Designing a nanobody against an insect BTB domain

The starting design is a nanobody modelled against the strands and loops of a BTB domain-containing protein from Neoptera. Every structure and every effect on binding described here is computed, not measured.

Target sequence: MASPKDPQQFCVRWNSYQSNLQSAFPKLLTNEHFVDVTLACESRMVKCHKVVLSACSAYFEKLLVQNPCQHPIIFMKDMKYWEVQALVDFMYKGEVNVTQDELASLLKAAEALEVRGLCGQQV

Starting nanobody: EVQLVESGGGLVQAGGSLRLSCVASGIDISTAFLAWYRQPPGNERDWVATIGVEDTDYADSVKGRFTVSRDNAKNTLYLQMNSLEPEDTATYYCWDVERKIWGQGTLVTVSS

This is the structural model for those sequences.
């Protein structure tokens, strides 16, 4: 038994903690709750979260730390909208479905944005 | 060469309406991403609205009250502001997203 000076401690654990957080972020993206950054690409826009982009992309981490704007709008030059959307889905869900013909283009875009899990760390 | 010049600001009573203009030169706004930002006194610039070719988007605080539009013949971006509140008091800026160019700003003061 623990002494009075060293009280007994217990670990209270939320076993599904990681899976619950993983399911929460895609819902925030879909519902556009708390969005604070917009990616402008071709003729379309994607609203998302600085914290997710920064956690999943070294490019966005560097860019957003240096940008004081509360809701920056970032132009995605030389990228196609489907690539931006697919990479955002990957950052929020950890996976994305693409065709074989799309894969090379997606990986080039992932390299340009230094997307973790697609760029340099699993090859 | 690329310039954005805002106008139409002024003093207006709460509940009133005002239309801001941003005249562009050196670019064709029909294919541009353009945005309105505002800077309340003593605060940082906050996003208001963005217009692209296919999409428009608004900050939650202005949805239903503000409308962004463009007149391609005049190369001019508009912000229609309705149901104005004192919290809308700010200097309003237009912003070219790709070229990263600000206008000079136009002051809007909403009195209670």
């Amino acid at each position: 038994m623990a002494s009075p000076k060293d009280p007994q401690q217990f670990c209270v654990r939320w076993n599904s903690y990681q899976s619950n957080l993983q399911s929460a972020f895609p819902k925030l993206l879909t519902n556009e709750h708390f969005v604070d950054v917009t990616l402008a690409c071709e003729s379309r826009m994607v609203k998302c979260h600085k914290v997710v982009l920064s956690a999943c992309s070294a490019y966005f981490e560097k860019l957003l730390v240096q940008n004081p704007c509360q809701h920056p709008i970032i132009f995605m030059k030389d990228m196609k909208y489907w690539e931006v959307q697919a990479l955002v889905d990957f950052m929020y869900k950890g996976e994305v479905n693409v065709t074989q013909d799309e894969l090379a283009s997606l990986l080039k875009a992932a390299e340009a944005l230094e997307v973790r899990g697609l760029c340099g760390q699993q090859v | 060469e690329v310039q954005l010049v805002e106008s139409g600001g002024g003093l207006v009573q709460a509940g009133g309406s005002l239309r801001l203009s941003c005249v562009a030169s050196g670019i064709d706004i029909s294919t541009a991403f353009l945005a309105w930002y505002r800077q309340p006194p003593g605060n940082e610039r906050d996003w208001v609205a963005t217009i692209g070719v296919e999409d428009t988007d608004y900050a939650d605080s202005v949805k239903g009250r503000f409308t962004v539009s463009r007149d391609n013949a005049k190369n001019t971006l508009y912000l229609q502001m309705n149901s104005l509140e004192p919290e809308d008091t700010a200097t309003y800026y237009c912003w070219d997203v790709e070229r990263k160019i600000w206008g000079q700003g136009t002051l809007v003061t909403v009195s209670s």

Numbering runs sequentially along each chain, not by an antibody scheme. The binder's F33, in CDR1, nestles against target A40, E42, S43, R44, M45 and F75. In CDR2, D55 and D57 form salt bridges with target R44 and K47 respectively, while V97 and E98 in CDR3 meet target F75. Framework residues Y37 and W47 lie against target H71 and I73.

1. How does D57->H/V97->N affect the predicted favourability of binding? Result: It drops sharply, and the starting design remains the current lead. Binder D57 pairs with target K47 and V97 covers target I73 and F75, but the candidate cannot be placed reliably. Losing the charge, putting an amide against a hydrophobic patch, or both could be responsible.

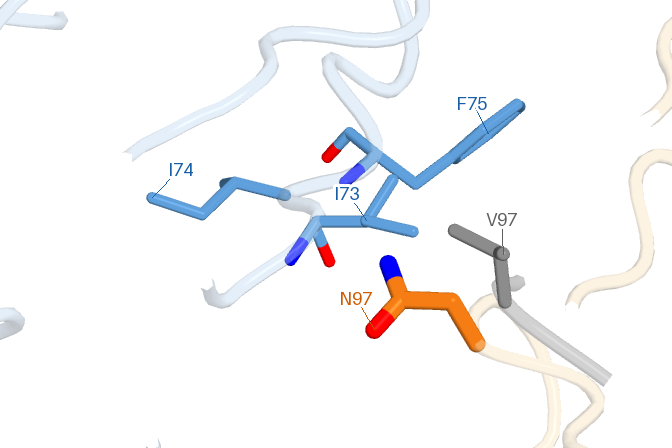
V97->N overlaid on the earlier pose, with the old side chain gray, the new one orange and target I73, I74 and F75 blue. Throughout, dashed lines are the polar contacts of just the one model drawn; the text follows the consensus of the predictions, so the two can differ.

2. Is G52->K, in CDR2, predicted to make a weaker binder? Result: Yes, far weaker. The glycine just grazes target M45, and with lysine no convincing arrangement emerges. There is probably too little room for a long side chain.

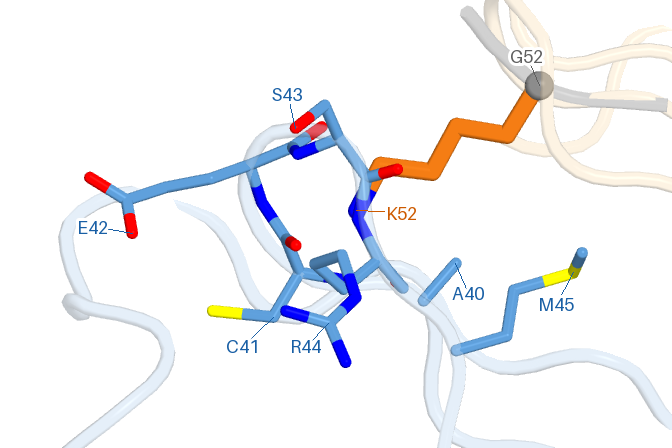
G52->K overlaid on the earlier pose, beside target A40 through M45.

3. Suppose T50->N is present in CDR2. Would we expect a poorer binder? Result: No, one about as good, and the lead stands. Asparagine touches target M45 and I73 as threonine does. Binder W47 slips off target I73, and D55 loses its packing against target R44 and M45, at little apparent cost.

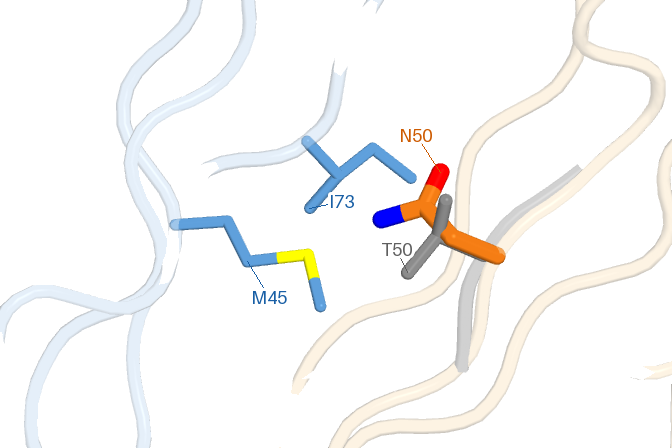
T50->N with target M45 and I73.

4. For modelled binding, is D55->L/D57->E an upgrade or a downgrade? Result: A large downgrade. The aspartates pair with target R44 and K47, whereas the candidate has no dependable binding position. Leucine cannot form a salt bridge and glutamate reaches farther, so either replacement might upset the fit.

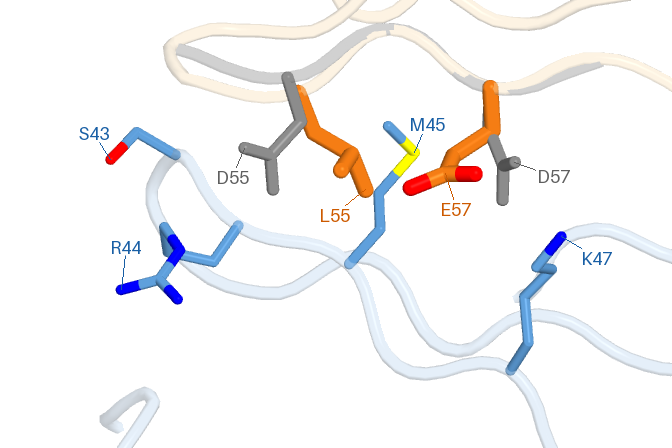
D55->L/D57->E overlaid on the earlier pose, with target S43, R44, M45 and K47.

5. Is D55->E expected to enhance or reduce affinity? Result: It is expected to enhance it, and this candidate becomes the current lead. Both acids form a salt bridge with target R44 and a hydrogen bond to the backbone of target M45. The extra methylene may let the same interactions form more comfortably.

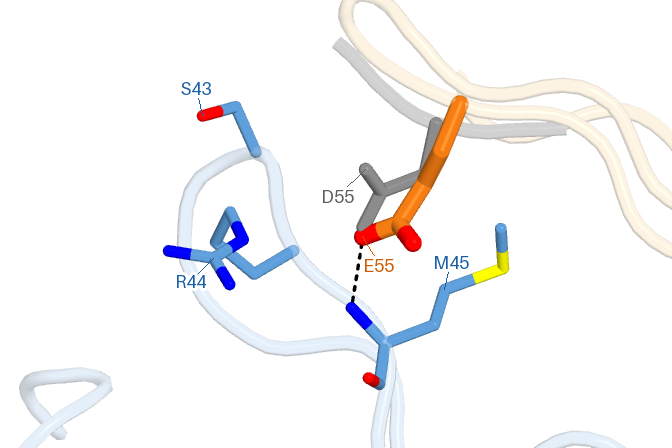
D55->E with target S43, R44 and M45.

6. Would K100->Q, in CDR3, likely compromise the binder's hold? Result: Unlikely; the hold is predicted to tighten, and the replacement is kept. Neither side chain stays in touch with the target, so contacts do not explain the gain. Removing a positive charge might suit a site bearing target R44 and K47.

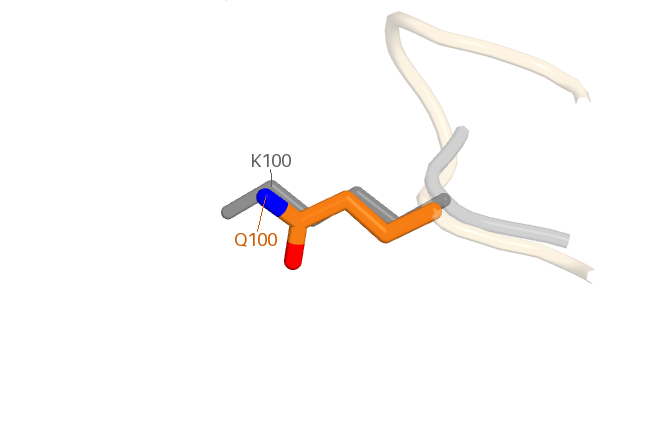
K100->Q, with no target residue near enough to draw.

7. What does T31->D/V53->K do to the computed favourability of binding? Result: It goes up, and both replacements join the lead. Position 31 in CDR1 has no lasting target contact before or after, while position 53 in CDR2 gains only a glancing touch on target S43. That hardly explains the improvement, and neither replacement can take the credit alone.

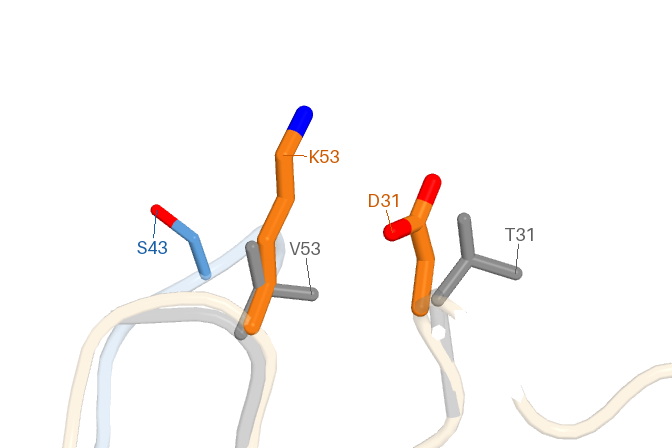
T31->D/V53->K with target S43.

8. Does A32->E, in CDR1, weaken predicted binding? Result: No, it strengthens it, and E32 is carried forward. Neither alanine nor glutamate holds a contact with the target. Longer-range attraction to the site's basic residues is possible, but only an inference.

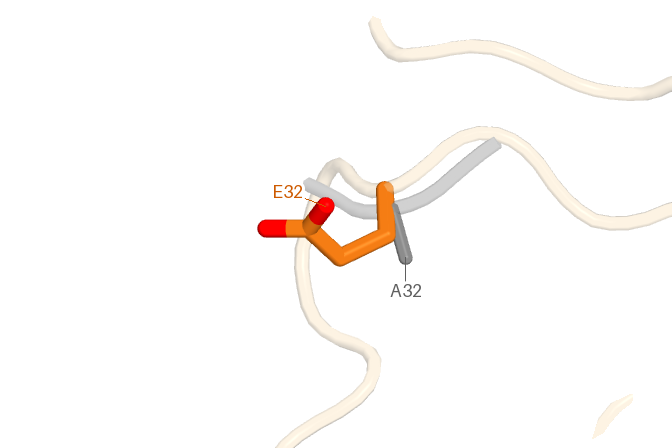
A32->E, with no target residue close enough to show.

9. Suppose the lead carries F33->L/E98->Q. Would the modelled binder be poorer? Result: Yes, much poorer. Binder F33 spans target A40 and E42 through M45, and both it and E98 touch target F75; the candidate finds no trustworthy placement. Losing the broad ring is a plausible cause, though this pair cannot separate it from losing the charge.

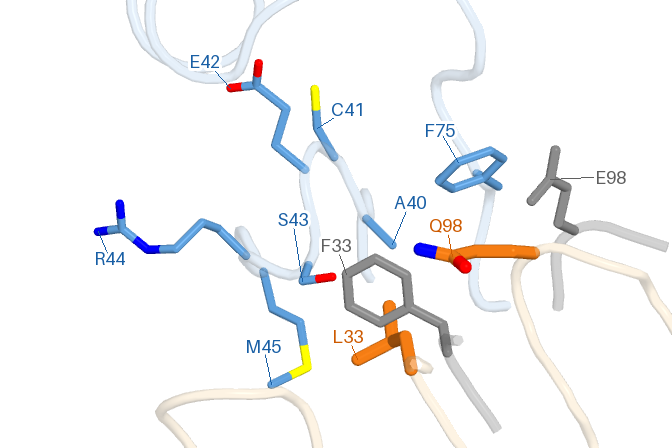
F33->L/E98->Q with target A40 through M45 and F75.

10. Is T50->L an upgrade or a downgrade for predicted binding? Result: Neither; it is a sideways move and is not kept. Leucine still rests against target M45 and I73, and binder E55 regains packing against M45 that has lapsed in the lead. With asparagine also tolerated, position 50 seems fairly indifferent to polarity.

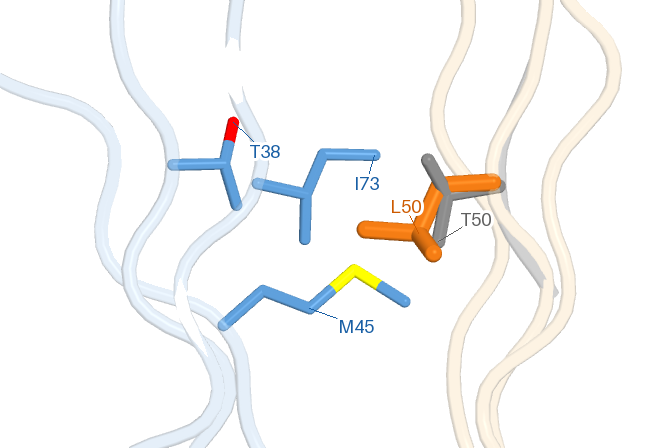
T50->L with target T38, M45 and I73.

11. Should we expect E98->I to raise or lower affinity? Result: It is expected to lower it. Isoleucine meets target F75 as glutamate does, but the binder's neighbouring V97 loses touch with that ring. A branched side chain may disturb how CDR3 sits, and the missing charge may also matter.

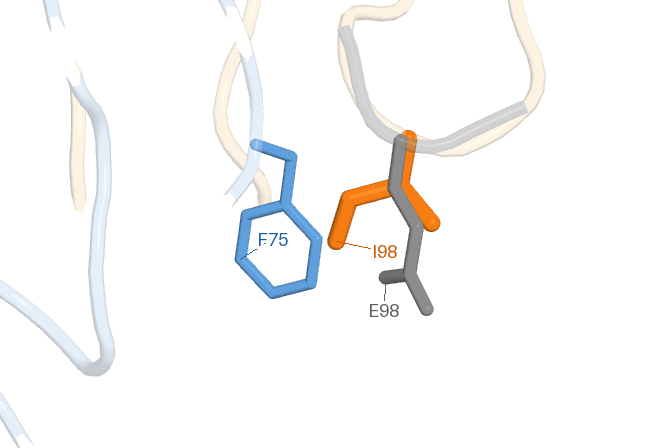
E98->I with target F75.

12. Is F33->Q/A35->G, in CDR1, likely to loosen the binder's hold? Result: Yes, the predicted hold suffers severely. In the lead, F33 packs broadly and A35 brushes target I73; afterwards, where the binder sits is uncertain. Both replacements remove hydrophobic surface, and glycine may add unhelpful flexibility.

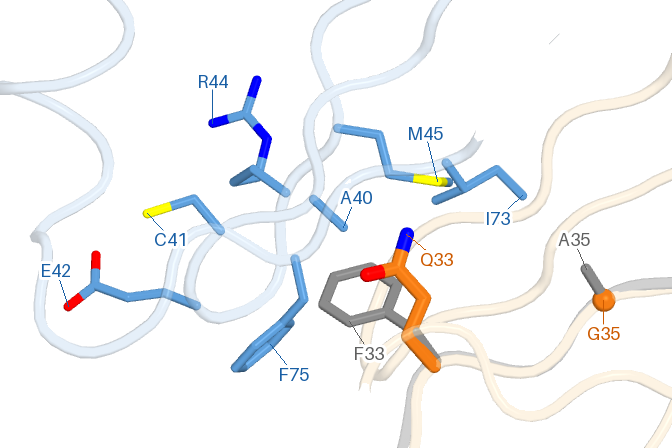
F33->Q/A35->G overlaid on the earlier pose, with target residues including A40, M45, I73 and F75.

13. How does the computed favourability of binding respond to F33->I alone? Result: It falls steeply. Of the ring's contacts, isoleucine keeps only target S43. Binder E54 loses its packing on S43, and neither a new hydrogen bond from binder D31 to S43 nor E55 packing against target M45 compensates. This isolates position 33 and suggests that it needs the ring's size and flat shape as well as hydrophobicity.

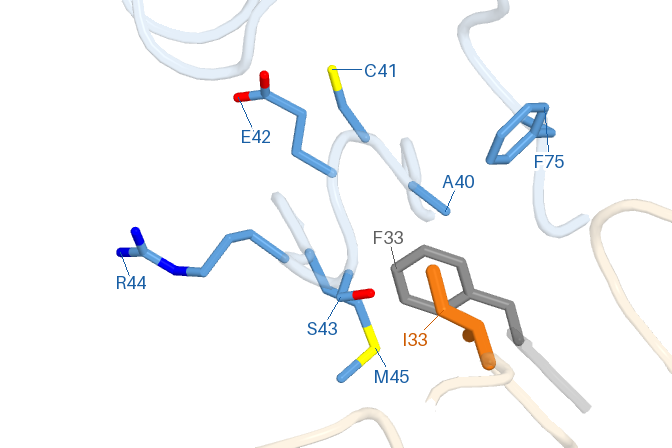
F33->I with target A40 through M45 and F75.

14. Does E54->D, in CDR2, make the modelled binder weaker? Result: No, predicted binding is essentially unchanged, and E54 stays. Packing against target S43 gives way to a hydrogen bond with it, apparently an even trade.

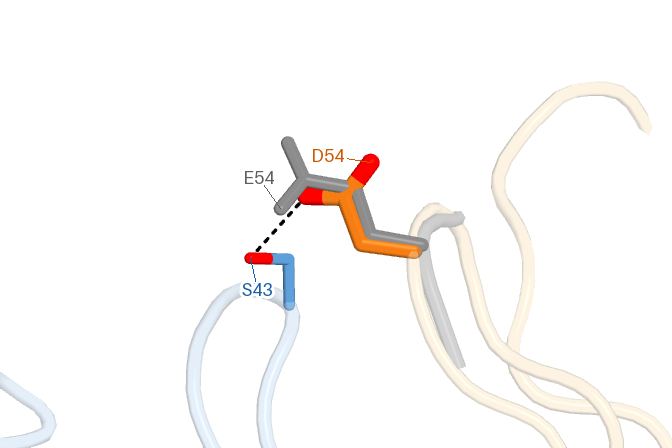
E54->D with target S43.

15. Suppose CDR2 carries D57->E/Y58->W. Would a poorer binder be predicted? Result: Yes, a poorer one. E57 keeps the salt bridge to target K47 and adds contact with target M45. W58 skims K47 as tyrosine does, and binder W47 now reaches it too. These added contacts do not explain the decline, which could stem from either replacement.

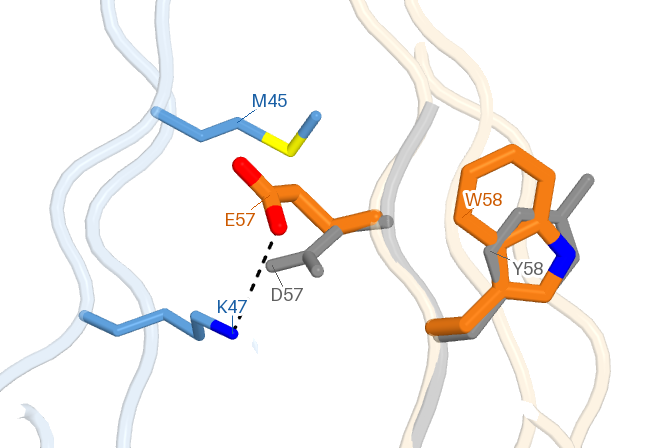
D57->E/Y58->W with target M45 and K47.

16. Is Y58->E a step up or down in computed binding? Result: Neither, so the lead is unchanged. The faint touch on target K47 disappears, and glutamate forms no salt bridge in its place. The tyrosine ring seems to contribute little.

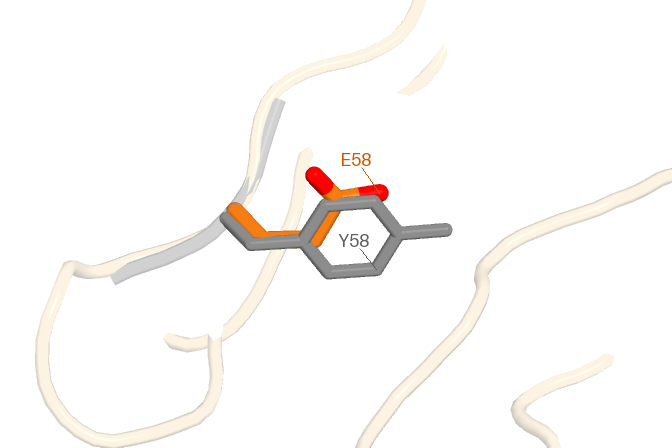
Y58->E, with no target residue within drawing range.

17. Is Y58->W/V97->L expected to enhance or reduce affinity? Result: A large reduction is expected. Position 58 loses its light contact with target K47, while L97 keeps target I73 but lets go of F75. Leucine may fit this patch less well than valine, but W58 also appears in candidate 15 and could share the blame.

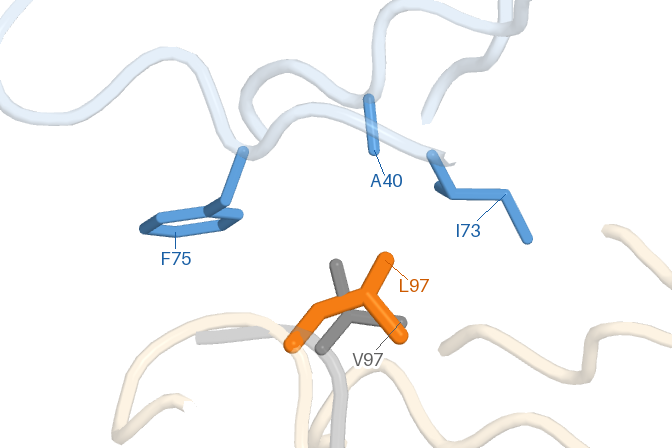
V97->L with target A40, I73 and F75.

18. Would E98->V likely compromise the hold on the target? Result: Yes, the predicted hold weakens. Position 98 still contacts target F75, but binder V97 again loses it. The parallel with isoleucine suggests that branched hydrophobic residues here unsettle their neighbour.

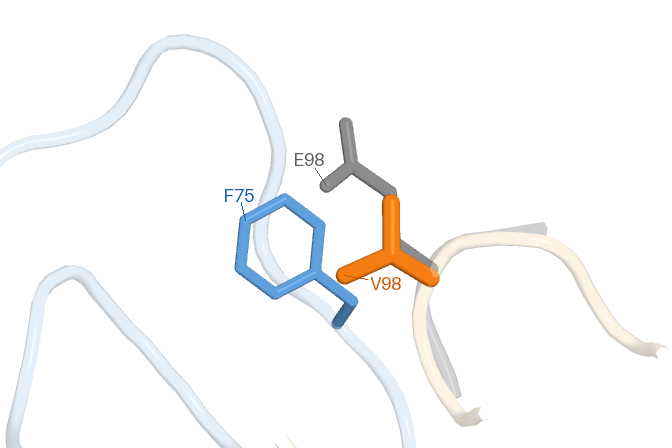
E98->V with target F75.

The best design overall is candidate 8, which carries T31->D/A32->E/V53->K/D55->E/K100->Q. It is predicted to bind far better than the start, with moderate confidence in its modelled interface.

Final nanobody: EVQLVESGGGLVQAGGSLRLSCVASGIDISDEFLAWYRQPPGNERDWVATIGKEETDYADSVKGRFTVSRDNAKNTLYLQMNSLEPEDTATYYCWDVERQIWGQGTLVTVSS

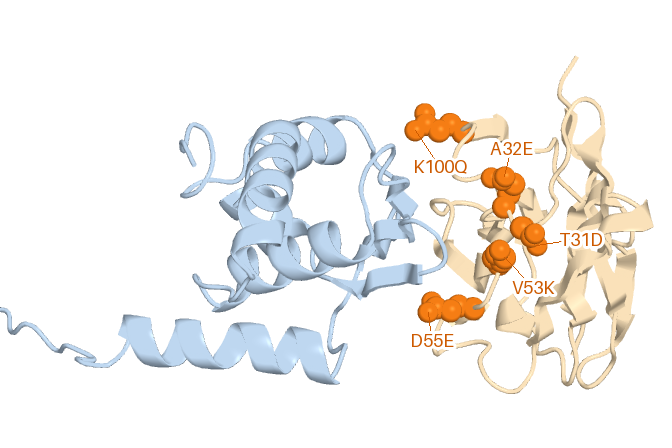
The final complex, with the target pale blue, the binder pale orange and side chains that differ from the start as orange spheres.

So what does this target want from a binder? The predictions favour phenylalanine at binder position 33, spread between target A40, the stretch from E42 to M45, and F75. They favour acids facing target R44 and K47, with glutamate preferred over aspartate at 55. Aspartate at 57, and valine at 97 against target I73 and F75, look worth keeping, although each is only ever replaced alongside another residue. Glutamate suits 98 better than isoleucine or valine. Framework Y37 and W47 remain against target H71, with no alternatives tested.

Binder positions 50, 54 and 58 tolerate the single replacements tried, and several predicted gains arise outside the main contacts, with a more negative binder overall. The predictions argue against removing the ring at 33, putting lysine in place of glycine at 52, and any replacement that draws binder position 97 away from target F75.